# Editing a nanobody against a bacterial coiled-coil protein

A helical surface that mixes acids, bases and aromatic rings poses a chemical problem: a binder must cover the greasy patches without burying charges unpaired. The target here was such a surface on a bacterial coiled coil domain-containing protein, and the binder was a nanobody. All structures and outcomes below were computed, and none was tested experimentally.

Target sequence: MTEKRDAYVDKFKAELDRLNAKISEMEAKARSATADAKIKYENELTQLRQKRDEAKKKLDEVRDSSGDAWQDLKGGFERSWESFSTAVGKAVERFK

Starting nanobody: QVQLVESGGGSVQAGGSLRLSCAASGYTDLIITMGWFRQAPGKEREGVAALITRFGDTYYADSVKGRFTVSLDNAKNTVYLQMNSLKPEDTALYYCAAVLAPTSNPLEPEKYSYWGQGTQVTVSA

Predicted starting complex, target first:
Amino acid sequence: MTEKRDAYVDKFKAELDRLNAKISEMEAKARSATADAKIKYENELTQLRQKRDEAKKKLDEVRDSSGDAWQDLKGGFERSWESFSTAVGKAVERFK
Amino acid sequence: QVQLVESGGGSVQAGGSLRLSCAASGYTDLIITMGWFRQAPGKEREGVAALITRFGDTYYADSVKGRFTVSLDNAKNTVYLQMNSLKPEDTALYYCAAVLAPTSNPLEPEKYSYWGQGTQVTVSA
């Protein structure tokens, strides 16, 4: 049980790193944007960081759970991850 | 947006084989899970096979295990369902589905956010 939880957490920590790289690309574009565009980009980046932080918090709760309790916590993490990944997809379209 | 387009359906005699394709477009590198579902007339949509596309794990309904194989071609963003030893009870409209999250129940249709239009498979006795 602990091995399956740890593997699940490790897979999603790696996936989090991948999506953070996409956020870093968007941050670079925001730094080079015009004054008008910069405000809109920074508002979107703030929302992305909030969704990322929520997903990470829930993943940490899964990691820190004991016994089979992590199975009950997976649903909350999965919903937070979907919210985060959807927001990343929409933002990638806007930062093109 | 993720768009899914199925192809490869058709008519075949019992014991035959078909390969279904599901081409994904849009922000496909955010997809975590893809699944194949089917719906026969008068029945509820049921899970057939699924793949955790980022991690490679596969899942199959008991009724198709050993006969069907799900696979992914990352270069083409396409998931395949190889269907061997087909039976008349496999006759159904087959759907491809995707979700941008992991799910502990990948054969449950309510876990999926994006759906194709479906491709018909008909297996005659």
């Amino acid at each position: 049980m602990t091995e399956k939880r740890d593997a699940y957490v490790d897979k999603f920590k790696a996936e989090l790193d991948r999506l953070n790289a996409k956020i870093s690309e968007m941050e670079a574009k925001a730094r080079s944007a015009t004054a008008d565009a910069k405000i809109k980009y920074e508002n979107e980046l703030t929302q992305l960081r909030q969704k990322r932080d929520e997903a990470k918090k829930k993943l940490d709760e899964v990691r820190d759970s004991s016994g089979d309790a992590w199975q009950d916590l997976k649903g909350g993490f999965e919903r937070s991850w979907e919210s985060f990944s959807t927001a990343v997809g929409k933002a990638v379209e806007r930062f093109k | 947006q993720v768009q899914l387009v199925e192809s490869g359906g058709g008519s075949v005699q019992a014991g035959g084989s078909l390969r279904l394709s599901c081409a994904a477009s849009g922000y496909t590198d955010l997809i975590i899970t893809m699944g194949w579902f089917r719906q026969a007339p008068g029945k509820e949509r049921e899970g057939v096979a699924a793949l955790i596309t980022r991690f490679g794990d596969t899942y199959y309904a008991d009724s198709v295990k050993g006969r069907f194989t799900v696979s992914l071609d990352n270069a083409k963003n396409t998931v395949y369902l190889q269907m061997n030893s087909l039976k008349p009870e496999d006759t159904a409209l087959y759907y491809c589905a995707a979700v941008l999250a992991p799910t502990s129940n990948p054969l449950e249709p309510e876990k999926y956010s994006y759906w194709g239009q479906g491709t018909q498979v008909t297996v005659s006795a």

Numbering runs sequentially along each chain and follows no antibody scheme. The binder's three loops, CDR1 to CDR3, met two helical stretches of the target, roughly A7 to K22 and E78 to E93. Each step edited the reference, meaning the best design so far, and was compared with it.

## Step 1: D57→W

The D57→W variant's predicted engagement with the target held about steady. In CDR2, D57 had formed a salt bridge with target K11, whereas tryptophan lay against K11 and Y8. Binder V99 also gained contact with target E82. The new packing may have offset the lost charge pair. The reference kept D57.

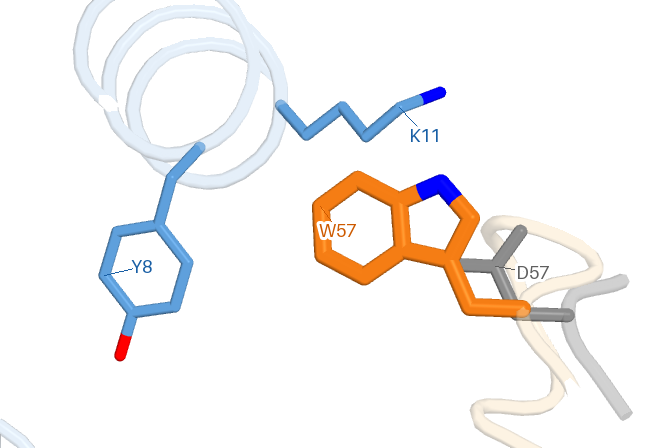
D57→W beside target Y8 and K11, with the old side chain gray, the new one orange and target residues blue. Throughout, dashed lines are the polar contacts of just the one model drawn; only those that persist from model to model count as bonds in the text.

## Step 2: Y27→D

Y27→D in CDR1 disfavored predicted binding and was dropped. The tyrosine had rested on target G89, and the variant could not be placed reliably. Glycine leaves a flat opening on a helix, which a short, charged aspartate probably covered poorly.

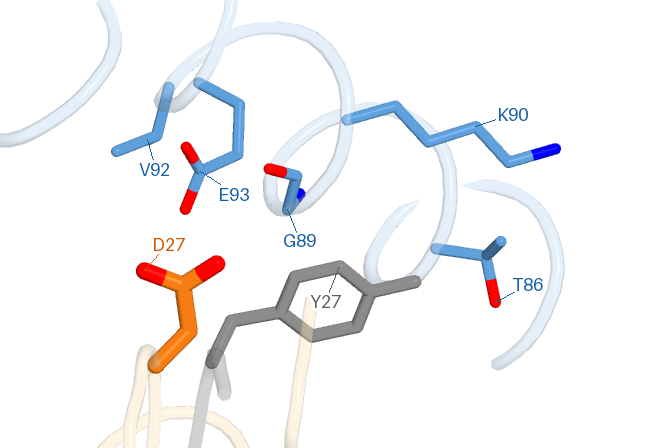
Y27→D near target G89, K90 and E93.

## Step 3: P102→I

The P102→I edit severely compromised predicted affinity and was discarded. This CDR3 proline had nestled among target Y8, F12, E78 and W81; with isoleucine, no dependable pose emerged. Both residues are nonpolar, so proline's compact ring or its restraint of the backbone probably mattered.

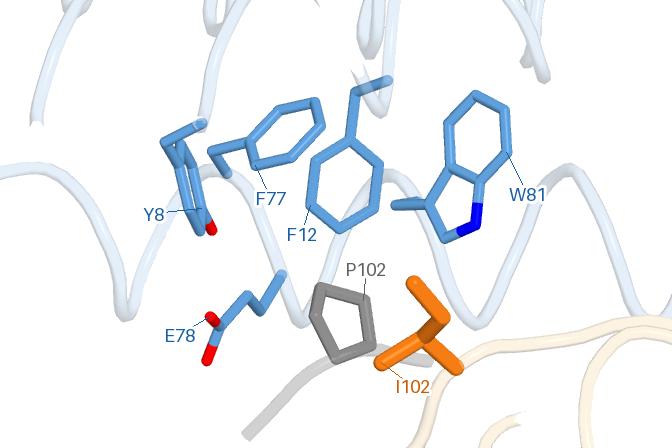
P102→I among target Y8, F12, E78 and W81.

## Step 4: P102→K

With P102→K, the reference remained by far the better predicted binder. Lysine might in principle have paired with target E78, but the pose became uncertain. Like isoleucine, it removed proline's ring, and it also brought charge to a largely aromatic patch.

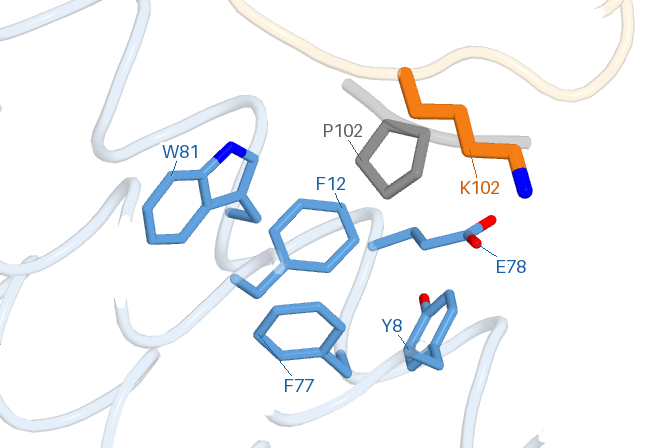
P102→K with target F12, E78 and W81.

## Step 5: L100→F

Following L100→F, the binder was expected to hold the target less tightly, so leucine stayed. In CDR3, L100 had leaned on target S85 and hydrogen-bonded to it through the backbone. The variant had no trustworthy placement; perhaps the rigid ring fitted poorly so close to the helix.

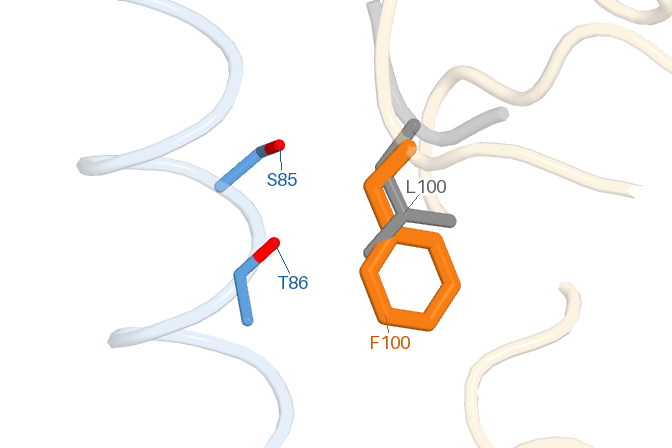
L100→F beside target S85 and T86.

## Step 6: L30→Q

The L30→Q variant's predicted engagement faded sharply, and the edit was set aside. The CDR1 leucine had touched target V88, while glutamine left the binder without a settled pose. A polar amide was probably a poor partner for that nonpolar side chain.

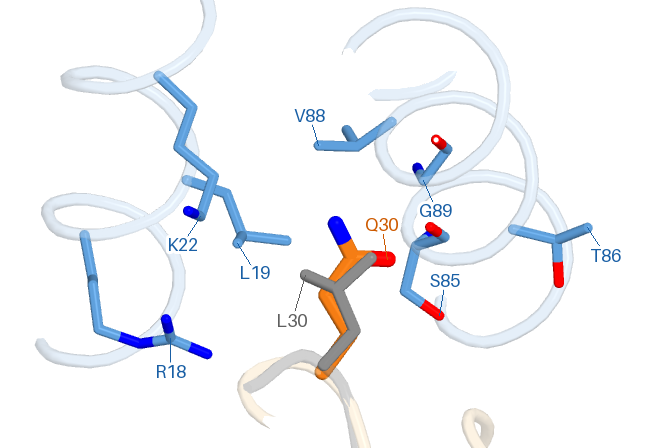
L30→Q laid onto the earlier design's pose, near target L19, S85 and V88.

## Step 7: I32→V, F55→W, L100→F and T103→I

Together, I32→V, F55→W, L100→F and T103→I strongly disfavored predicted binding, and none was kept. Binder I32 had contacted target F12 and E15, F55 had met K11 and F12, L100 had held S85, and T103 had grazed E78. No reliable pose remained. L100→F had already hurt alone, but the other edits' shares could not be separated.

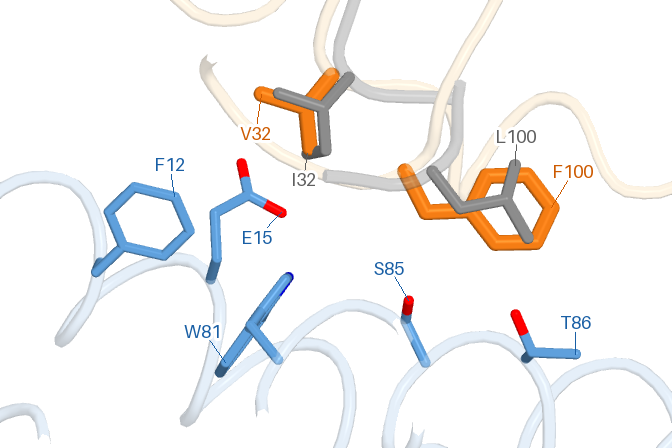
L100→F and I32→V with target F12, E15, W81 and S85.

## Step 8: Y27→K

The Y27→K edit cut predicted affinity heavily and was rejected. The ring over target G89 was gone, and the binder's placement became doubtful. Since both charges had now fared poorly here, the missing flat surface seemed the likelier cause.

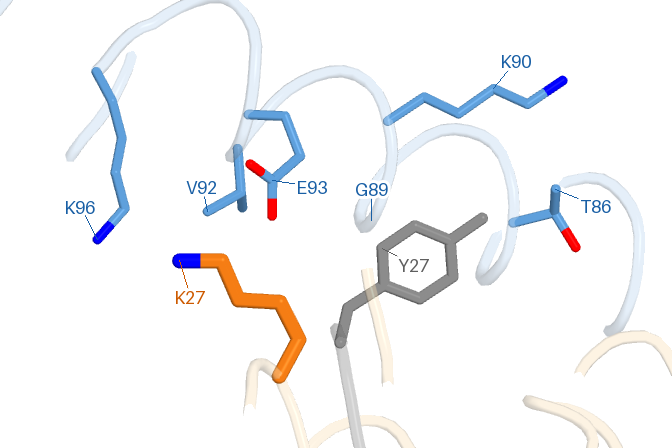
Y27→K near target G89, K90 and E93.

## Step 9: A101→E

A101→E left the reference far ahead as a predicted binder. The small CDR3 alanine had sat against target E82, and the variant found no convincing pose. Glutamate plausibly added both crowding and repulsion between like charges.

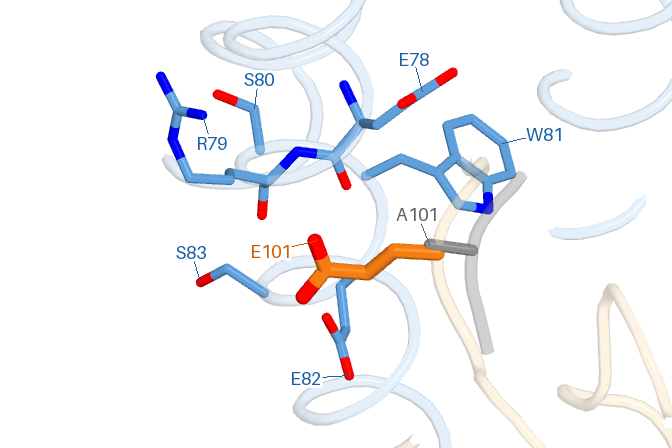
A101→E laid onto the earlier design's pose, near target E78, W81 and E82.

## Step 10: Y27→R, L100→V, T103→L and S104→F

Following Y27→R, L100→V, T103→L and S104→F, modelled binding was much weaker, and the reference stood. Binder Y27 and L100 had contacted target G89 and S85 respectively, while T103 and S104 had only brushed E78, with S104 also skimming K74. The variant's pose was unresolved. Another charge at position 27 was a reasonable suspect, though no edit was isolated.

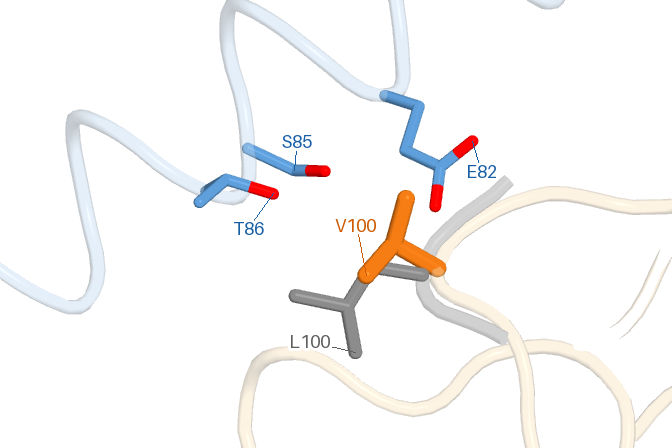
L100→V laid onto the earlier design's pose, beside target E82, S85 and T86.

## Step 11: Y27→W

The Y27→W variant's predicted engagement intensified greatly, and it became the reference. Where tyrosine had covered target G89, tryptophan spread across T86, G89, K90 and E93 and hydrogen-bonded to E93. Its broad indole, carrying an NH donor, apparently suited both the glycine opening and its polar rim. The gain came although binder I32 lost contact with target E15, and P102 with W81.

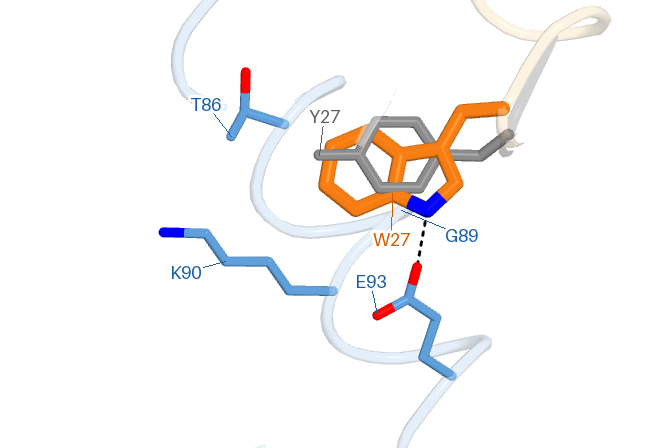
Y27→W against target T86, G89, K90 and E93.

## Step 12: S113→A

S113→A in CDR3 had a roughly neutral influence on predicted binding and was not adopted. Serine's hydrogen bond to target E82 gave way to a glancing contact. Elsewhere, the backbone of binder Q1 bonded to target E93, and binder I32 slipped off F12. The serine's bond seemed dispensable, or was compensated.

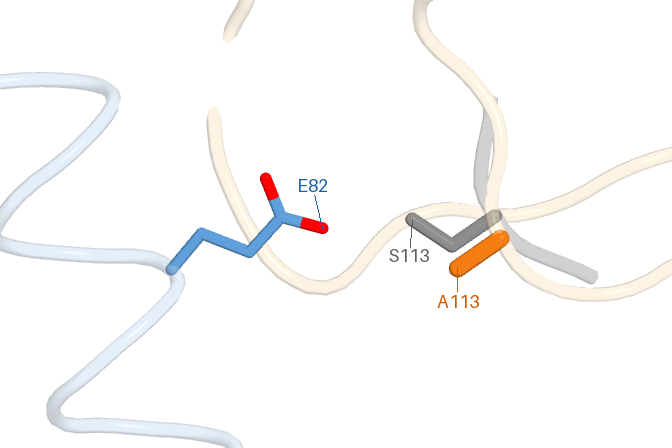
S113→A beside target E82.

## Step 13: L30→N

The L30→N edit greatly reduced predicted affinity, so leucine remained. In this reference, L30 had only skimmed target L19, S85, V88 and G89, yet asparagine left no credible pose. Such light contacts hardly explained the loss. As with glutamine, an amide may have been unwelcome among nonpolar neighbors, or leucine may have supported the loop.

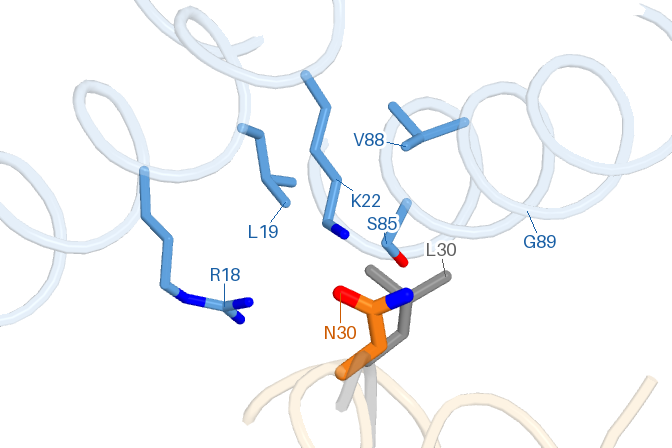
L30→N laid onto the earlier design's pose, near target L19, S85, V88 and G89.

## Step 14: L30→G, R54→Q, D57→P and V99→I

Against L30→G, R54→Q, D57→P and V99→I, the reference stayed much the stronger predicted binder. Binder R54 had formed a salt bridge with target E15, V99 had rested on E82, and L30 and D57 had made only light contacts. The variant could not be positioned with confidence. Losing L30 fitted earlier results, but glycine and proline could also have disturbed the loops.

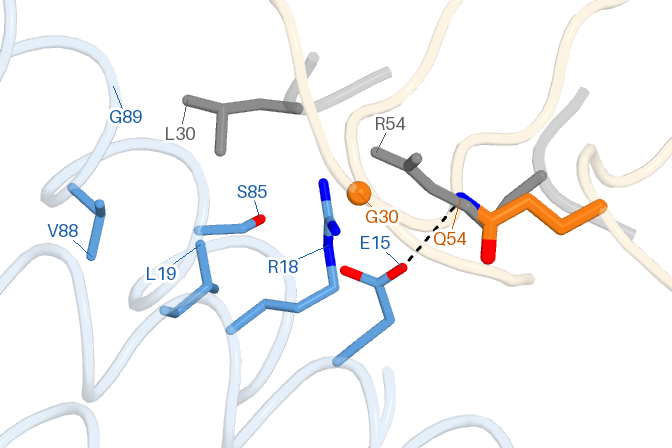
R54→Q and L30→G with target E15, R18, L19 and V88.

## Step 15: I32→L, R54→Q, T103→L and S113→G

Following I32→L, R54→Q, T103→L and S113→G, predicted binding loosened, and the set was dropped. Binder L32 kept the contact with target F12 and added W81, but Q54 gave up the salt bridge to E15. L103 still only grazed target E78, and G113 lost the hydrogen bond to E82. The added packing may not have repaid the combined polar losses.

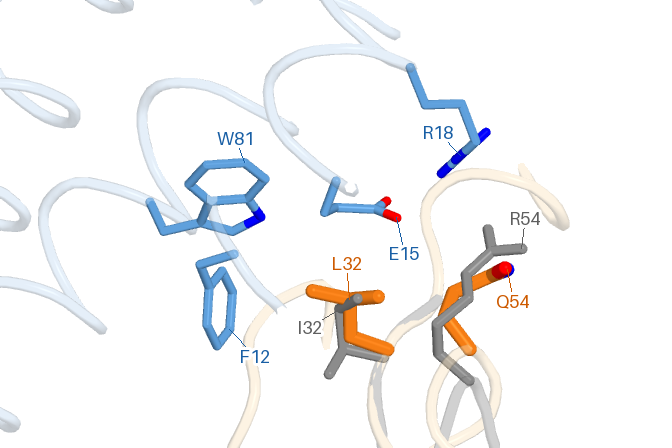
I32→L and R54→Q with target F12, E15, R18 and W81.

## Step 16: I32→Y

The I32→Y variant's predicted engagement strengthened, making it the new reference. In CDR1, isoleucine had touched target F12. Tyrosine reached F12, E15 and W81 and hydrogen-bonded to E15, R18 and W81. A ring tipped with a hydroxyl seemed well matched to this mixed aromatic and charged patch, linking both helical stretches.

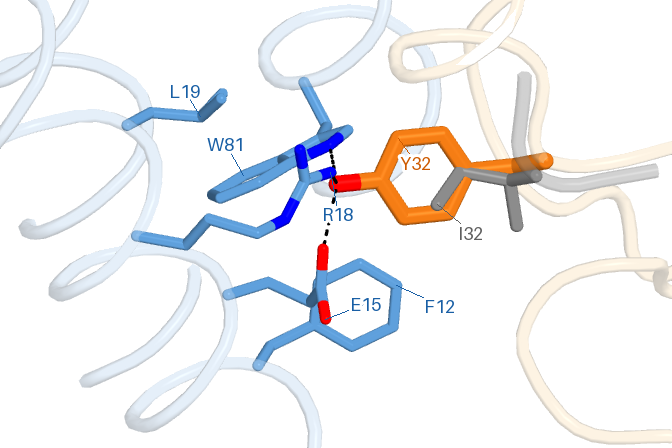
I32→Y among target F12, E15, R18 and W81.

## Step 17: R54→G, D57→E, V99→K and N105→E

Together, R54→G, D57→E, V99→K and N105→E favored predicted binding, and all were carried forward. In CDR3, K99 kept valine's contact with target E82 and added a salt bridge. In CDR2, G54 surrendered arginine's salt bridge to target E15 but escaped the like charge of R18. Binder positions 57 and 105 had no lasting target contact before or after.

Elsewhere, binder L30 settled against target S85, F55 shifted from E15 to Y8, and S104 lost its hydrogen bonds to E78. Better charge matching was a plausible explanation, but no single edit could be credited.

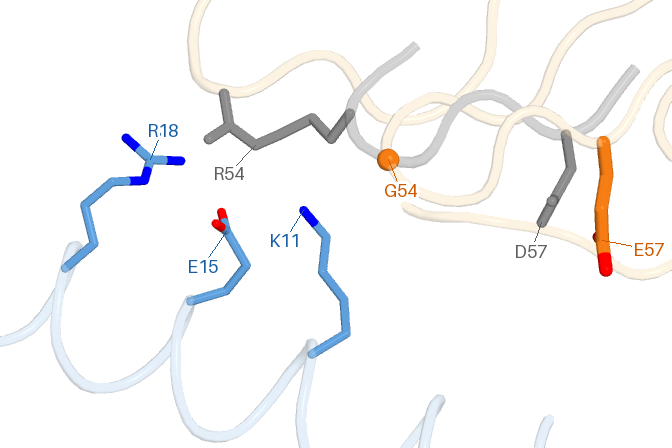
R54→G and D57→E near target K11, E15 and R18.

## Step 18: W27→Y, Y32→I, K99→T and L100→F

The combination of W27→Y, Y32→I, K99→T and L100→F badly compromised predicted affinity and was not retained. Binder W27 had bonded to target E93, Y32 to E15 and W81, K99 to E82, and L100 to S85. No secure pose survived. The set reversed two individually helpful edits and repeated a harmful one, so the effect of K99→T remained unknown.

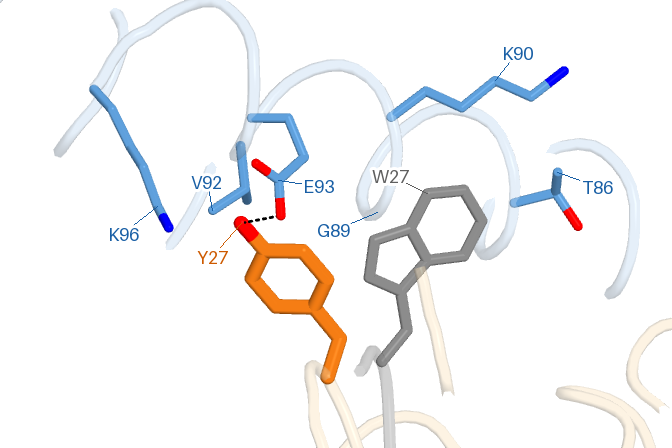
W27→Y near target G89, K90 and E93.

## The resulting design

The best design came from step 17 and carried Y27→W, I32→Y, R54→G, D57→E, V99→K and N105→E. It was predicted to bind far better than the start, with a confidently modelled interface.

Final nanobody: QVQLVESGGGSVQAGGSLRLSCAASGWTDLIYTMGWFRQAPGKEREGVAALITGFGETYYADSVKGRFTVSLDNAKNTVYLQMNSLKPEDTALYYCAAKLAPTSEPLEPEKYSYWGQGTQVTVSA

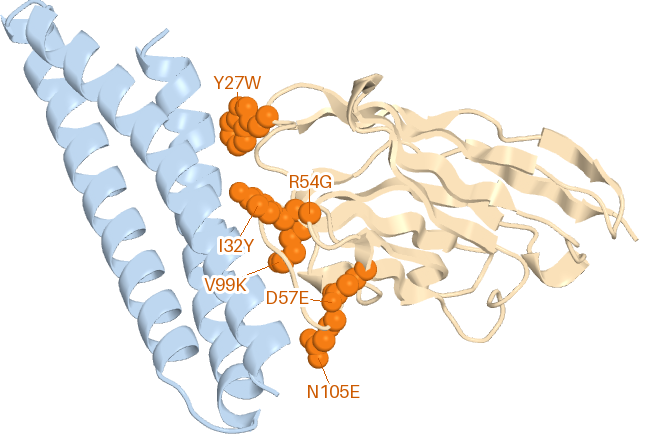
The whole final complex, with the target pale blue, the binder pale orange and side chains that differ from the start as orange spheres.

## What this target wanted from a binder

The predictions favored aromatics able to hydrogen-bond in CDR1: tryptophan at 27, over target G89, K90 and E93, and tyrosine at 32, against F12, E15 and W81. They also favored keeping leucine at 30 and 100, alanine at 101 and proline at 102. Binder F55 covered target Y8, K11 and F12, and D29 paired with R18 and K22, though neither was tested alone. Lysine at 99 complemented target E82, with support only from a combined edit. Positions 57 and 113 each tolerated a substitution.

The predictions argued against charge at binder position 27, polar amides at 30, phenylalanine at 100, glutamate at 101 and replacing the proline at 102. Overall, they favored broad rings with polar groups for the target's mixed patches, while preserving the close-fitting stretch of CDR3 from 100 to 102.